Editing a minibinder against a TetR family transcriptional regulator

The target was a TetR family transcriptional regulator from Pseudomonadota, or possibly one domain of it: MRVKTHWHKDGKQRTVPQVASVVALIIWKVTEETVTHIQQDKFEIASQEQAFAMIEEFLAFFIQLADRVSYVRLGSDLRPPFMQALAKRIAETFDENALPRLGPPGEEGYKSRFIATLNQRLGDYAGFDYADEPDFPVLRYLGNRIMDVMAKHDQSWIIDQIIEIEAPRALAQVQKGLRELLVPDGMTL

The starting design was a minibinder of 64 residues: MSEITENEKEVLKEAAEIIKRISKMTIDEILEMAEYFPENLSEELFDEVLKEFLRALRIPLDNI

The two are predicted to dock like this:
Amino acid sequence: MRVKTHWHKDGKQRTVPQVASVVALIIWKVTEETVTHIQQDKFEIASQEQAFAMIEEFLAFFIQLADRVSYVRLGSDLRPPFMQALAKRIAETFDENALPRLGPPGEEGYKSRFIATLNQRLGDYAGFDYADEPDFPVLRYLGNRIMDVMAKHDQSWIIDQIIEIEAPRALAQVQKGLRELLVPDGMTL
Amino acid sequence: MSEITENEKEVLKEAAEIIKRISKMTIDEILEMAEYFPENLSEELFDEVLKEFLRALRIPLDNI
Repeated sequence: MRVKTHWHKDGKQRTVPQVASVVALIIWKVTEETVTHIQQDKFEIASQEQAFAMIEEFLAFFIQLADRVSYVRLGSDLRPPFMQALAKRIAETFDENALPRLGPPGEEGYKSRFIATLNQRLGDYAGFDYADEPDFPVLRYLGNRIMDVMAKHDQSWIIDQIIEIEAPRALAQVQKGLRELLVPDGMTL
Repeated sequence: MSEITENEKEVLKEAAEIIKRISKMTIDEILEMAEYFPENLSEELFDEVLKEFLRALRIPLDNI
């Protein structure tokens, strides 16, 4: 009978903070799954302090990836507010997870600790020469960051686990989310 | 802000059901959700929903 599709609206627009929040959700979910997979693959996570140190490294890695993808895709008007919103939402989520598990912080709050770690790692990651597809050198750097917080008996194995299994698996998921969400024609401030 | 509409209340009930399963959702399901909720909630409510989704993904470290 009548089959008609009305496409009189332009494609849906999403605000930069909305896009950043969905990216944060994906990064957090993939980070949680990655840490869980490492533990299930019989690497030792002996304390909550160790687990959150690992989480910080993965979050920093994915935030710098998001920055590189946003540099390629978003242009100078959208990238800075996107990255600010992303980092803020992830830092808030980190603080909310850390407080009930690690207890009251000492002199610095967990959000401030995370931001300090993030800034230091972003400085290091900026030195790698790739556009938006992580290559062996940056994955080796991530592997070394994780190795530094692992139990001694895991240290000889964890770098290859990160480079060959965990990072490729996690990147496939985070890059899918970034490619689908970082579409400048569909974003507004 | 304005009162929550009846339509928005129904959409928030859908969000509550997603909270129960968010840890098991695929990236494709998350992307589909991200397309749906902004069309049906105010920006403020969508931001609150996303915060609740993030809280539901608490890393299960209680057994360490």

The site centered on a target helix bearing Val22, Leu25, Trp28 and Lys29, with target Arg89, Arg101 and Lys176 nearby. The binder met it mainly through its second and third helices and a trailing loop. All the structures and binding effects here were computed, and none was measured. Each variant was made from the working design, the best binder up to that point, and compared with it.

The first variant, Ile22Trp with Ala34Asp and Lys51Trp, seemed to diminish predicted affinity sharply. Binder Ala34 had rested on target Val22, Lys51 had lain against target Arg89, and Ile22 had grazed target Lys29. The variant could not be placed reliably. A carboxylate against valine was a plausible cost, though either bulky tryptophan could have contributed.

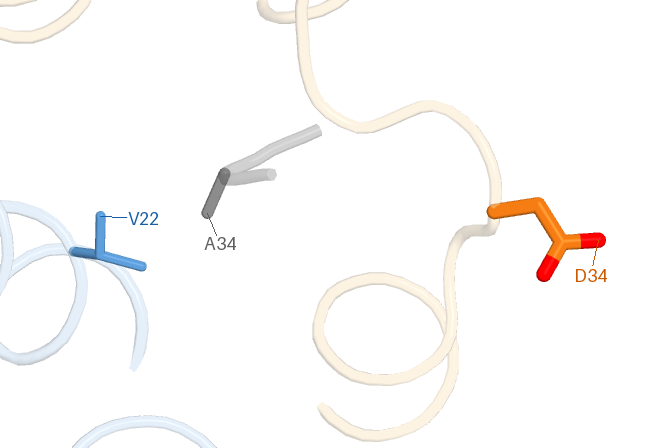
Ala34Asp is laid onto the earlier design's pose near target Val22, with the old side chain gray, the new one orange and target residues blue. Throughout, dashed lines are the polar contacts of just the one model drawn; the text goes by what most predictions agree on, which may be fewer bonds.

One would expect the Met33Arg and Leu50Ala variant to bind much more weakly than the working design. Binder Leu50, in the third helix, had packed against target Ser21 and Val22, whereas alanine hardly reached the surface. Arg33 made no lasting contact, and binder Ala34 lost its hold on target Val22. Thinner nonpolar packing was a likely cause.

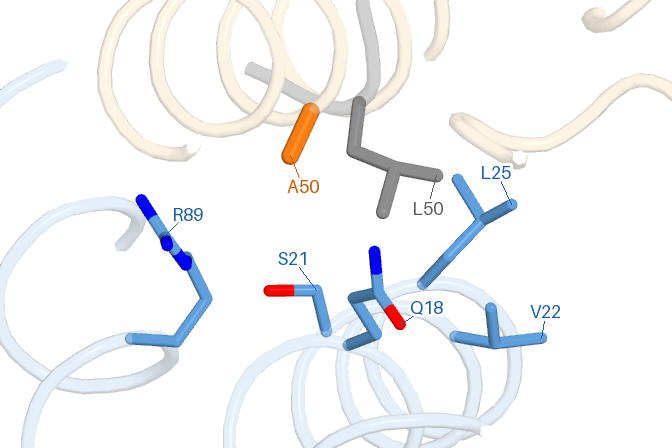
Leu50Ala is shown with target Ser21, Val22 and Leu25.

With the working design as the baseline, Phe46Ile, Leu54Ile and Leu61Arg lowered predicted affinity. Binder position 46 still met target Gln18. Isoleucine at 54, which branches closer to the backbone than leucine, kept target Leu25 and Thr93 but lost Trp28 and Arg89. In the binder's tail, Arg61 gave up a backbone hydrogen bond to target Gln48, so either change may have mattered.

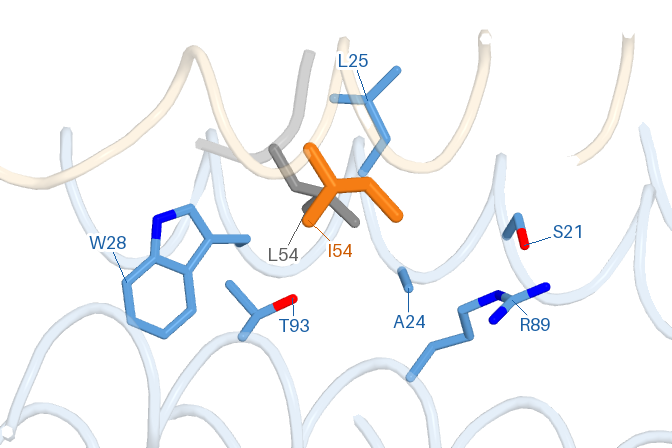
Leu54Ile is shown with target Leu25, Trp28, Arg89 and Thr93.

As for Phe46His, Arg55Gly and Leu57Asp, this variant was predicted to bind far more loosely. No dependable complex emerged. Binder Phe46 had touched target Gln18, Arg55 had formed a salt bridge with target Glu96, and Leu57 had covered target Leu25 and Lys29. Glycine could not supply that bridge, and aspartate probably suited the nonpolar patch poorly.

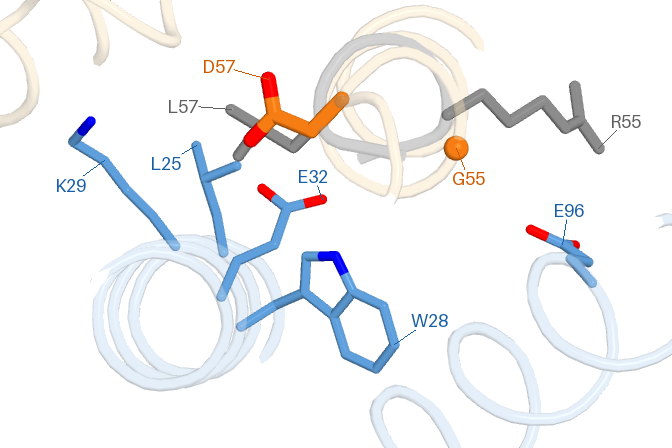
Leu57Asp and Arg55Gly appear with target Leu25, Trp28, Lys29 and Glu96.

Our calculations indicated that Arg55Gln, Pro60Ile and Leu61Ala strongly disfavored complex formation. The binder's position became uncertain. The edits removed the charge paired with target Glu96, a rigid proline against target Glu32, and a leucine against target Gln48 and Ala51, which together may have loosened the tail.

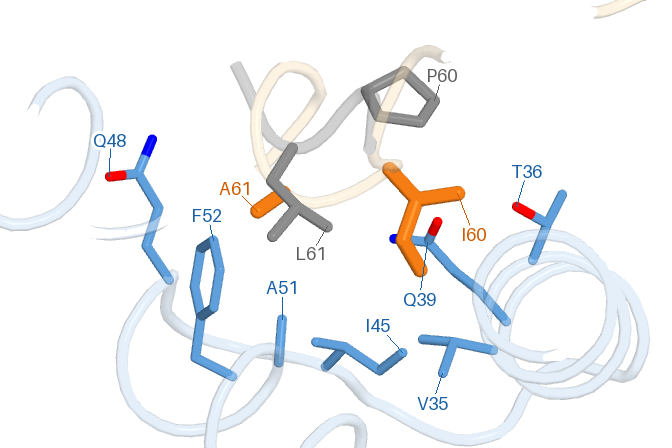
Leu61Ala and Pro60Ile appear with target Val35, Ile45, Gln48 and Ala51.

When Leu31Met, Phe46Asn and Arg58Leu were made, predicted binding went far down. Binder Leu31 had leaned on target Glu180 and Leu181, and Phe46 on target Gln18, while Arg58 had only skimmed the surface. Losing the aromatic ring may have hurt, but without a trustworthy complex the cause stayed open.

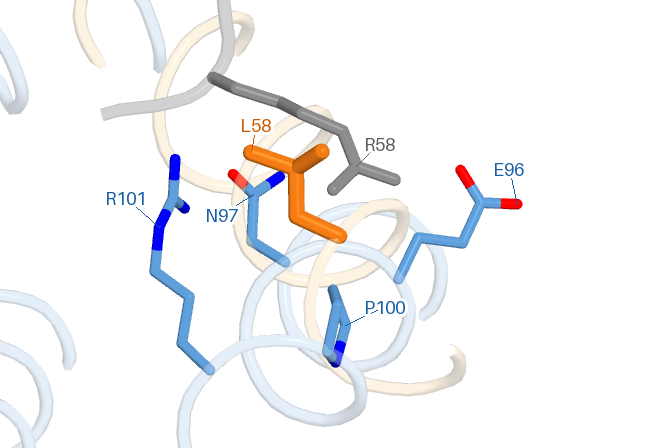
Arg58Leu is laid onto the earlier design's pose near target Glu96, Asn97, Pro100 and Arg101.

Ser23Lys with Glu39Asp seemed to enhance predicted affinity greatly. Binder position 23 kept its backbone hydrogen bond to target Lys29. In the second helix, Glu39 had merely rested against target Lys12, but the shorter aspartate formed salt bridges with target Lys12 and Arg14. Binder Glu35 also gained a backbone hydrogen bond to that arginine. Better charge pairing was a reasonable explanation, although neither edit was tested alone. Both entered the working design.

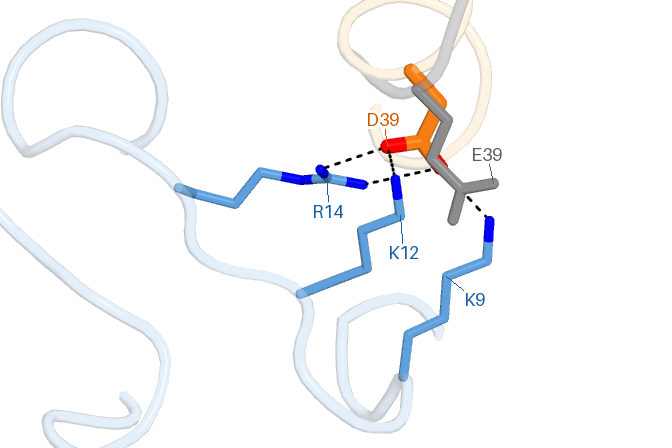
Glu39Asp is shown with target Lys9, Lys12 and Arg14.

One would expect the Lys23Tyr, Met25Asp and Arg58Phe variant to bind far more weakly than this new working design. Binder positions 23 and 25 had both made backbone hydrogen bonds to target Lys29, and the new side chains may have disturbed that turn. Any relief from removing the charge of binder Arg58 near target Arg101 was evidently insufficient, and no reliable arrangement was found.

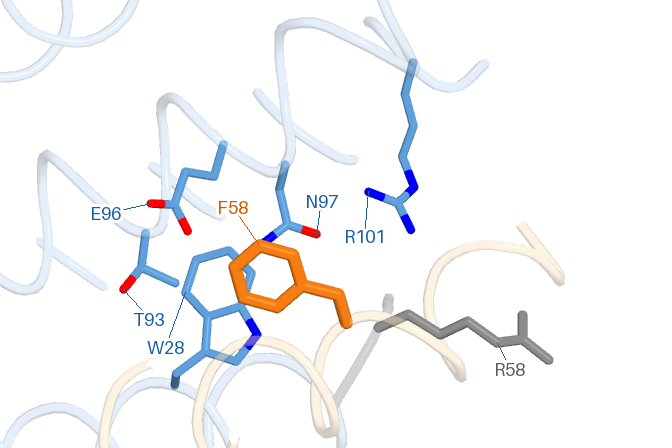
Arg58Phe is shown with target Trp28, Glu96, Asn97 and Arg101.

Against the same baseline, Met25Arg and Glu35Ile lowered computed affinity steeply. The original binder residues had made backbone hydrogen bonds to target Lys29 and Arg14, respectively. Adding a positive charge and removing a negative one near these basic residues could have been unfavorable, though the new contacts could not be established.

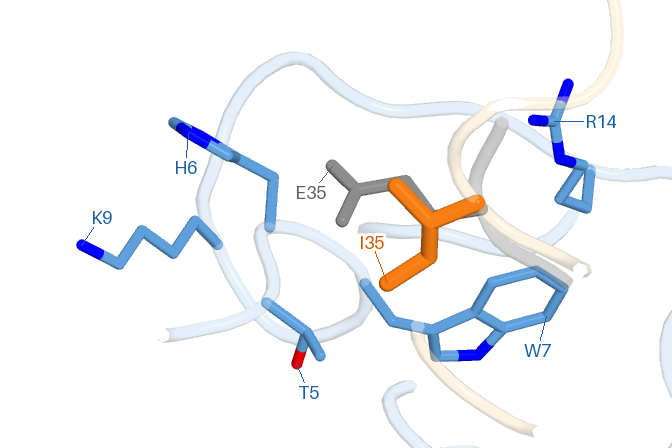
Glu35Ile appears with target His6, Trp7, Lys9 and Arg14.

With Glu32Ala, Met33Leu and Arg58Pro, the binder was predicted to hold the target more tightly. Binder Ala32 and Leu33 made no persistent target contact. Proline at 58 touched the target only lightly, but it removed a positive charge beside target Arg101 and may have stiffened the loop. The contributions could not be separated, and all three edits were carried forward.

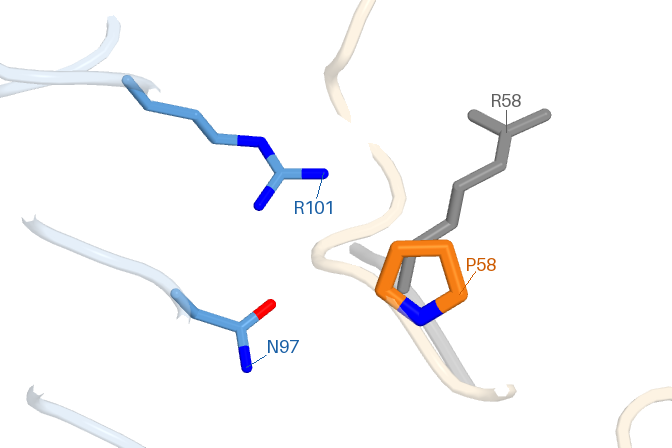
Arg58Pro appears with target Asn97 and Arg101.

The calculations indicated that Glu35Tyr with Leu54Lys strongly disfavored the complex. Binder Glu35 had by then lain along target His6, Trp7 and Lys9, while Leu54 sat among target Leu25, Trp28, Arg89 and Thr93. The variant had no convincing placement, but burying a lysine in that largely nonpolar seat was a likely penalty.

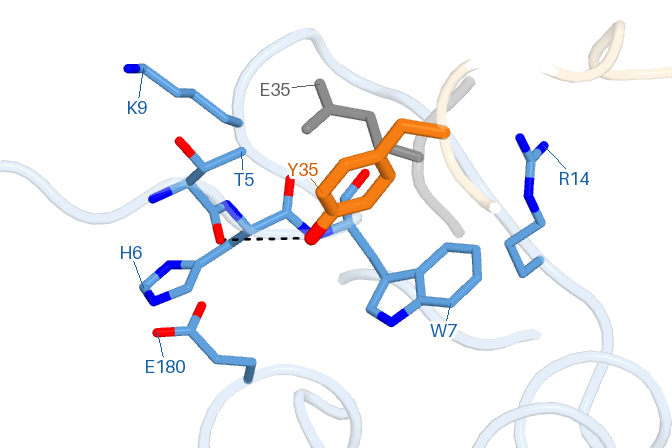
Glu35Tyr is shown with target His6, Trp7, Lys9 and Arg14.

On making Ile27Leu, Ala34Glu and Tyr36Trp, modelled binding dropped a long way. Binder Ile27 had contacted target Ile26 and Gln173, Ala34 had fitted against target Trp7 and Val22, and Tyr36 had lacked a steady partner. The new geometry was unresolved. An acid at 34 had again accompanied a large loss, suggesting, without proving, a need for something small and nonpolar.

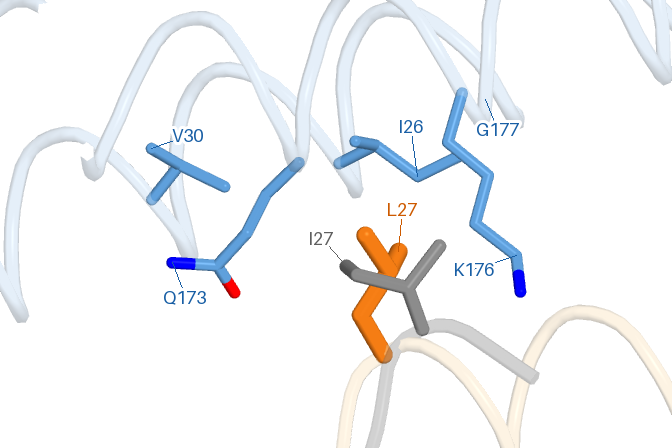
Ile27Leu is shown with target Ile26, Gln173 and Lys176.

Asp28Gln, Phe46Tyr and Ile59Thr seemed to diminish predicted affinity severely. At binder position 28, a salt bridge to target Lys176 became a hydrogen bond, while Tyr46 stayed on target Gln18. The smaller, polar Thr59 lost isoleucine's packing against target Trp28, Phe52 and Ile55. The bridge from binder Asp47 to target Arg89 also vanished, so both packing and charge pairing probably suffered.

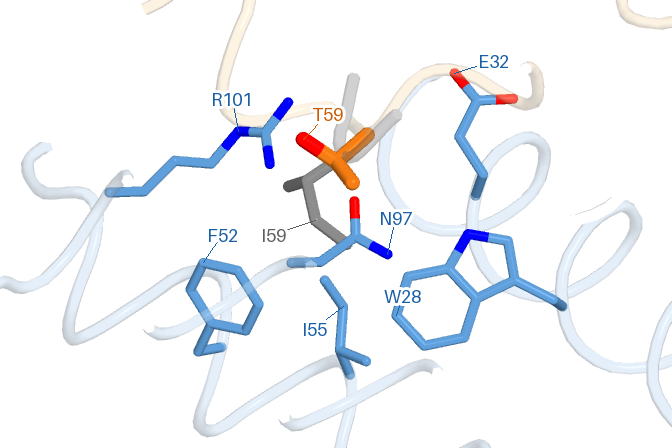
Ile59Thr appears with target Trp28, Phe52, Ile55 and Arg101.

One would expect the Lys23Met, Tyr36His and Leu61Met variant to bind much less tightly. In the working design, Lys23 had acquired a salt bridge with target Glu32, which methionine could not make. Binder Leu61 had nestled among target Val35, Gln39, Ile45 and Ala51. The missing bridge was one candidate cause, but no credible complex was available to check it.

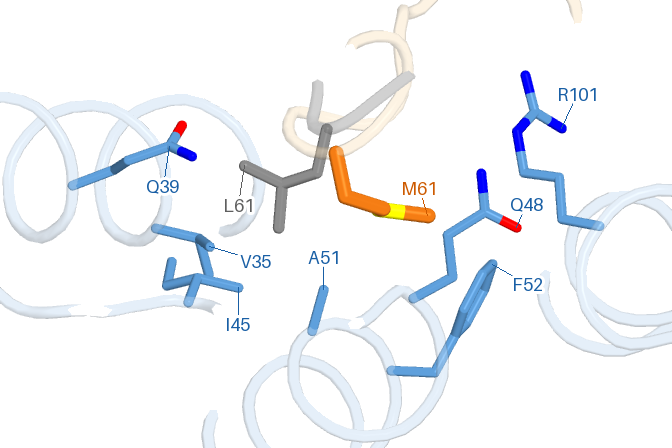
Leu61Met appears with target Val35, Gln39, Ile45 and Ala51.

Relative to the working design, Ile22Glu, Glu29Asn and Asp39Gln lowered predicted affinity greatly. Binder positions 22 and 29 had made little or no target contact, whereas Asp39 had paired with target Lys12 and Arg14. The binding mode became unclear. Neutral glutamine presumably forfeited those bridges, and a charge at 22 may have unsettled the binder's own fold.

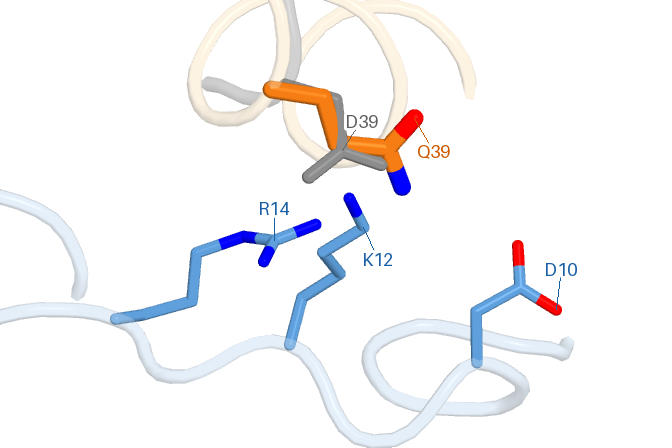
Asp39Gln is shown with target Asp10, Lys12 and Arg14.

As for Ile22Val, Pro38Ala and Leu61Asp, the variant was predicted to bind more tightly. Binder Val22 still only brushed target Lys29. Ala38 kept target Arg14 and added Trp7, and binder Phe46 reached target Val22. Asp61, however, surrendered leucine's packing and its backbone hydrogen bond, so the contacts explained the gain only partly. Replacing a helical proline may have outweighed those losses. All three edits joined the working design.

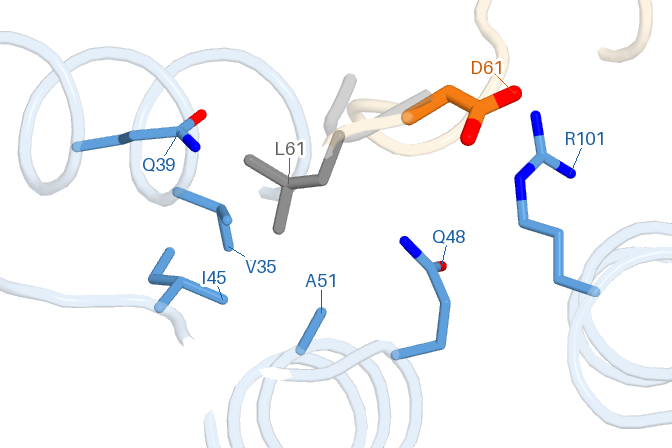
Leu61Asp is shown with target Val35, Ile45, Gln48 and Arg101.

Our calculations indicated that Asp39Pro with Phe53Lys heavily disfavored binding. Proline removed the acid facing target Lys12 and Arg14 and risked distorting the helix, while lysine put a charge where binder Phe53 had covered target Leu25. Either could have explained why the variant found no well-defined position.

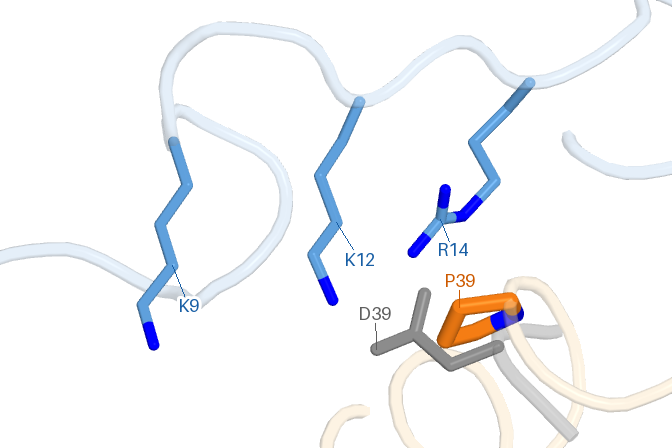
Asp39Pro appears with target Lys9, Lys12 and Arg14.

When Glu35Gly, Leu50Ile and Pro60Leu were made, predicted binding stayed about where it was. Binder Gly35 lost a salt bridge to target Lys9, and Ile50 kept target Ser21 and Leu25 but lost Val22. Leu60 exchanged target Glu32 for the nonpolar Val35 and Ile45. Gains and losses may have cancelled, and the edits were not kept.

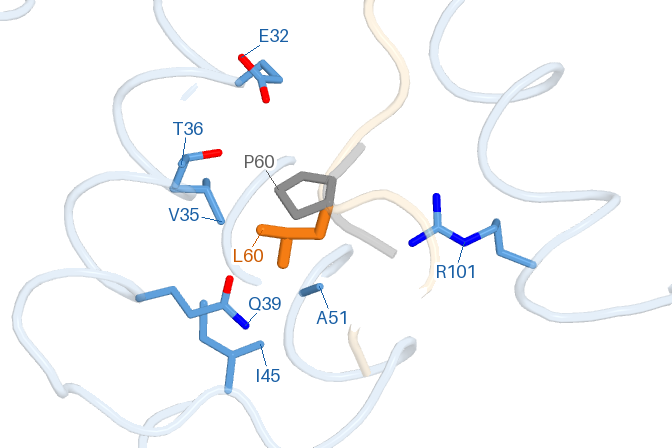
Pro60Leu appears with target Glu32, Val35 and Ile45.

The best design overall, predicted to bind far better than the start, carried Ile22Val, Ser23Lys, Glu32Ala, Met33Leu, Pro38Ala, Glu39Asp, Arg58Pro and Leu61Asp: MSEITENEKEVLKEAAEIIKRVKKMTIDEILALAEYFADNLSEELFDEVLKEFLRALPIPDDNI

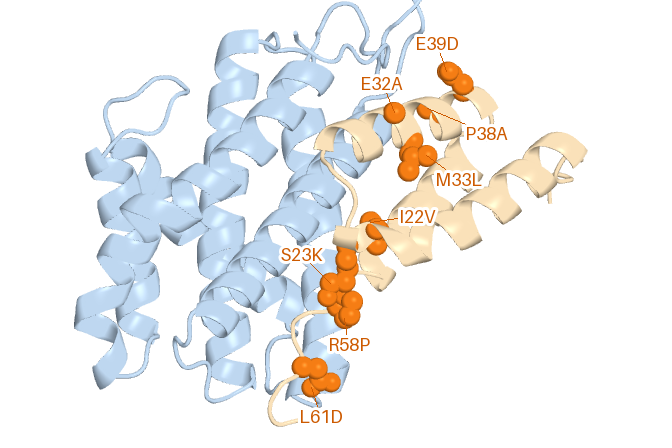
The final complex is shown with the target pale blue, the binder pale orange and side chains that differ from the start as orange spheres.

What, then, did this target want? Since edits always came in groups, the lessons for single positions remained inferences. The predictions favored a nonpolar center, with binder Leu50, Phe53 and Leu54 around target Leu25, binder Phe46 against target Trp7, Gln18 and Val22, and binder Leu57 and Ile59 against target Trp28. Along the binder's second helix, they favored aliphatic residues at 27 and 31 and small alanines at 34 and 38.

Around that center, they favored complementary charges: binder Asp39 with target Lys12 and Arg14, and binder Lys23, Asp28, Asp47 and Arg55 with target Glu32, Lys176, Arg89 and Glu96, respectively. Binder positions 35, 58, 60 and 61 accepted change in some combinations, as did isoleucine at 50. The predictions argued against putting charge at binder positions 34, 53, 54 or 57, shrinking the side chains at 50 or 59, and giving up the acid at 39.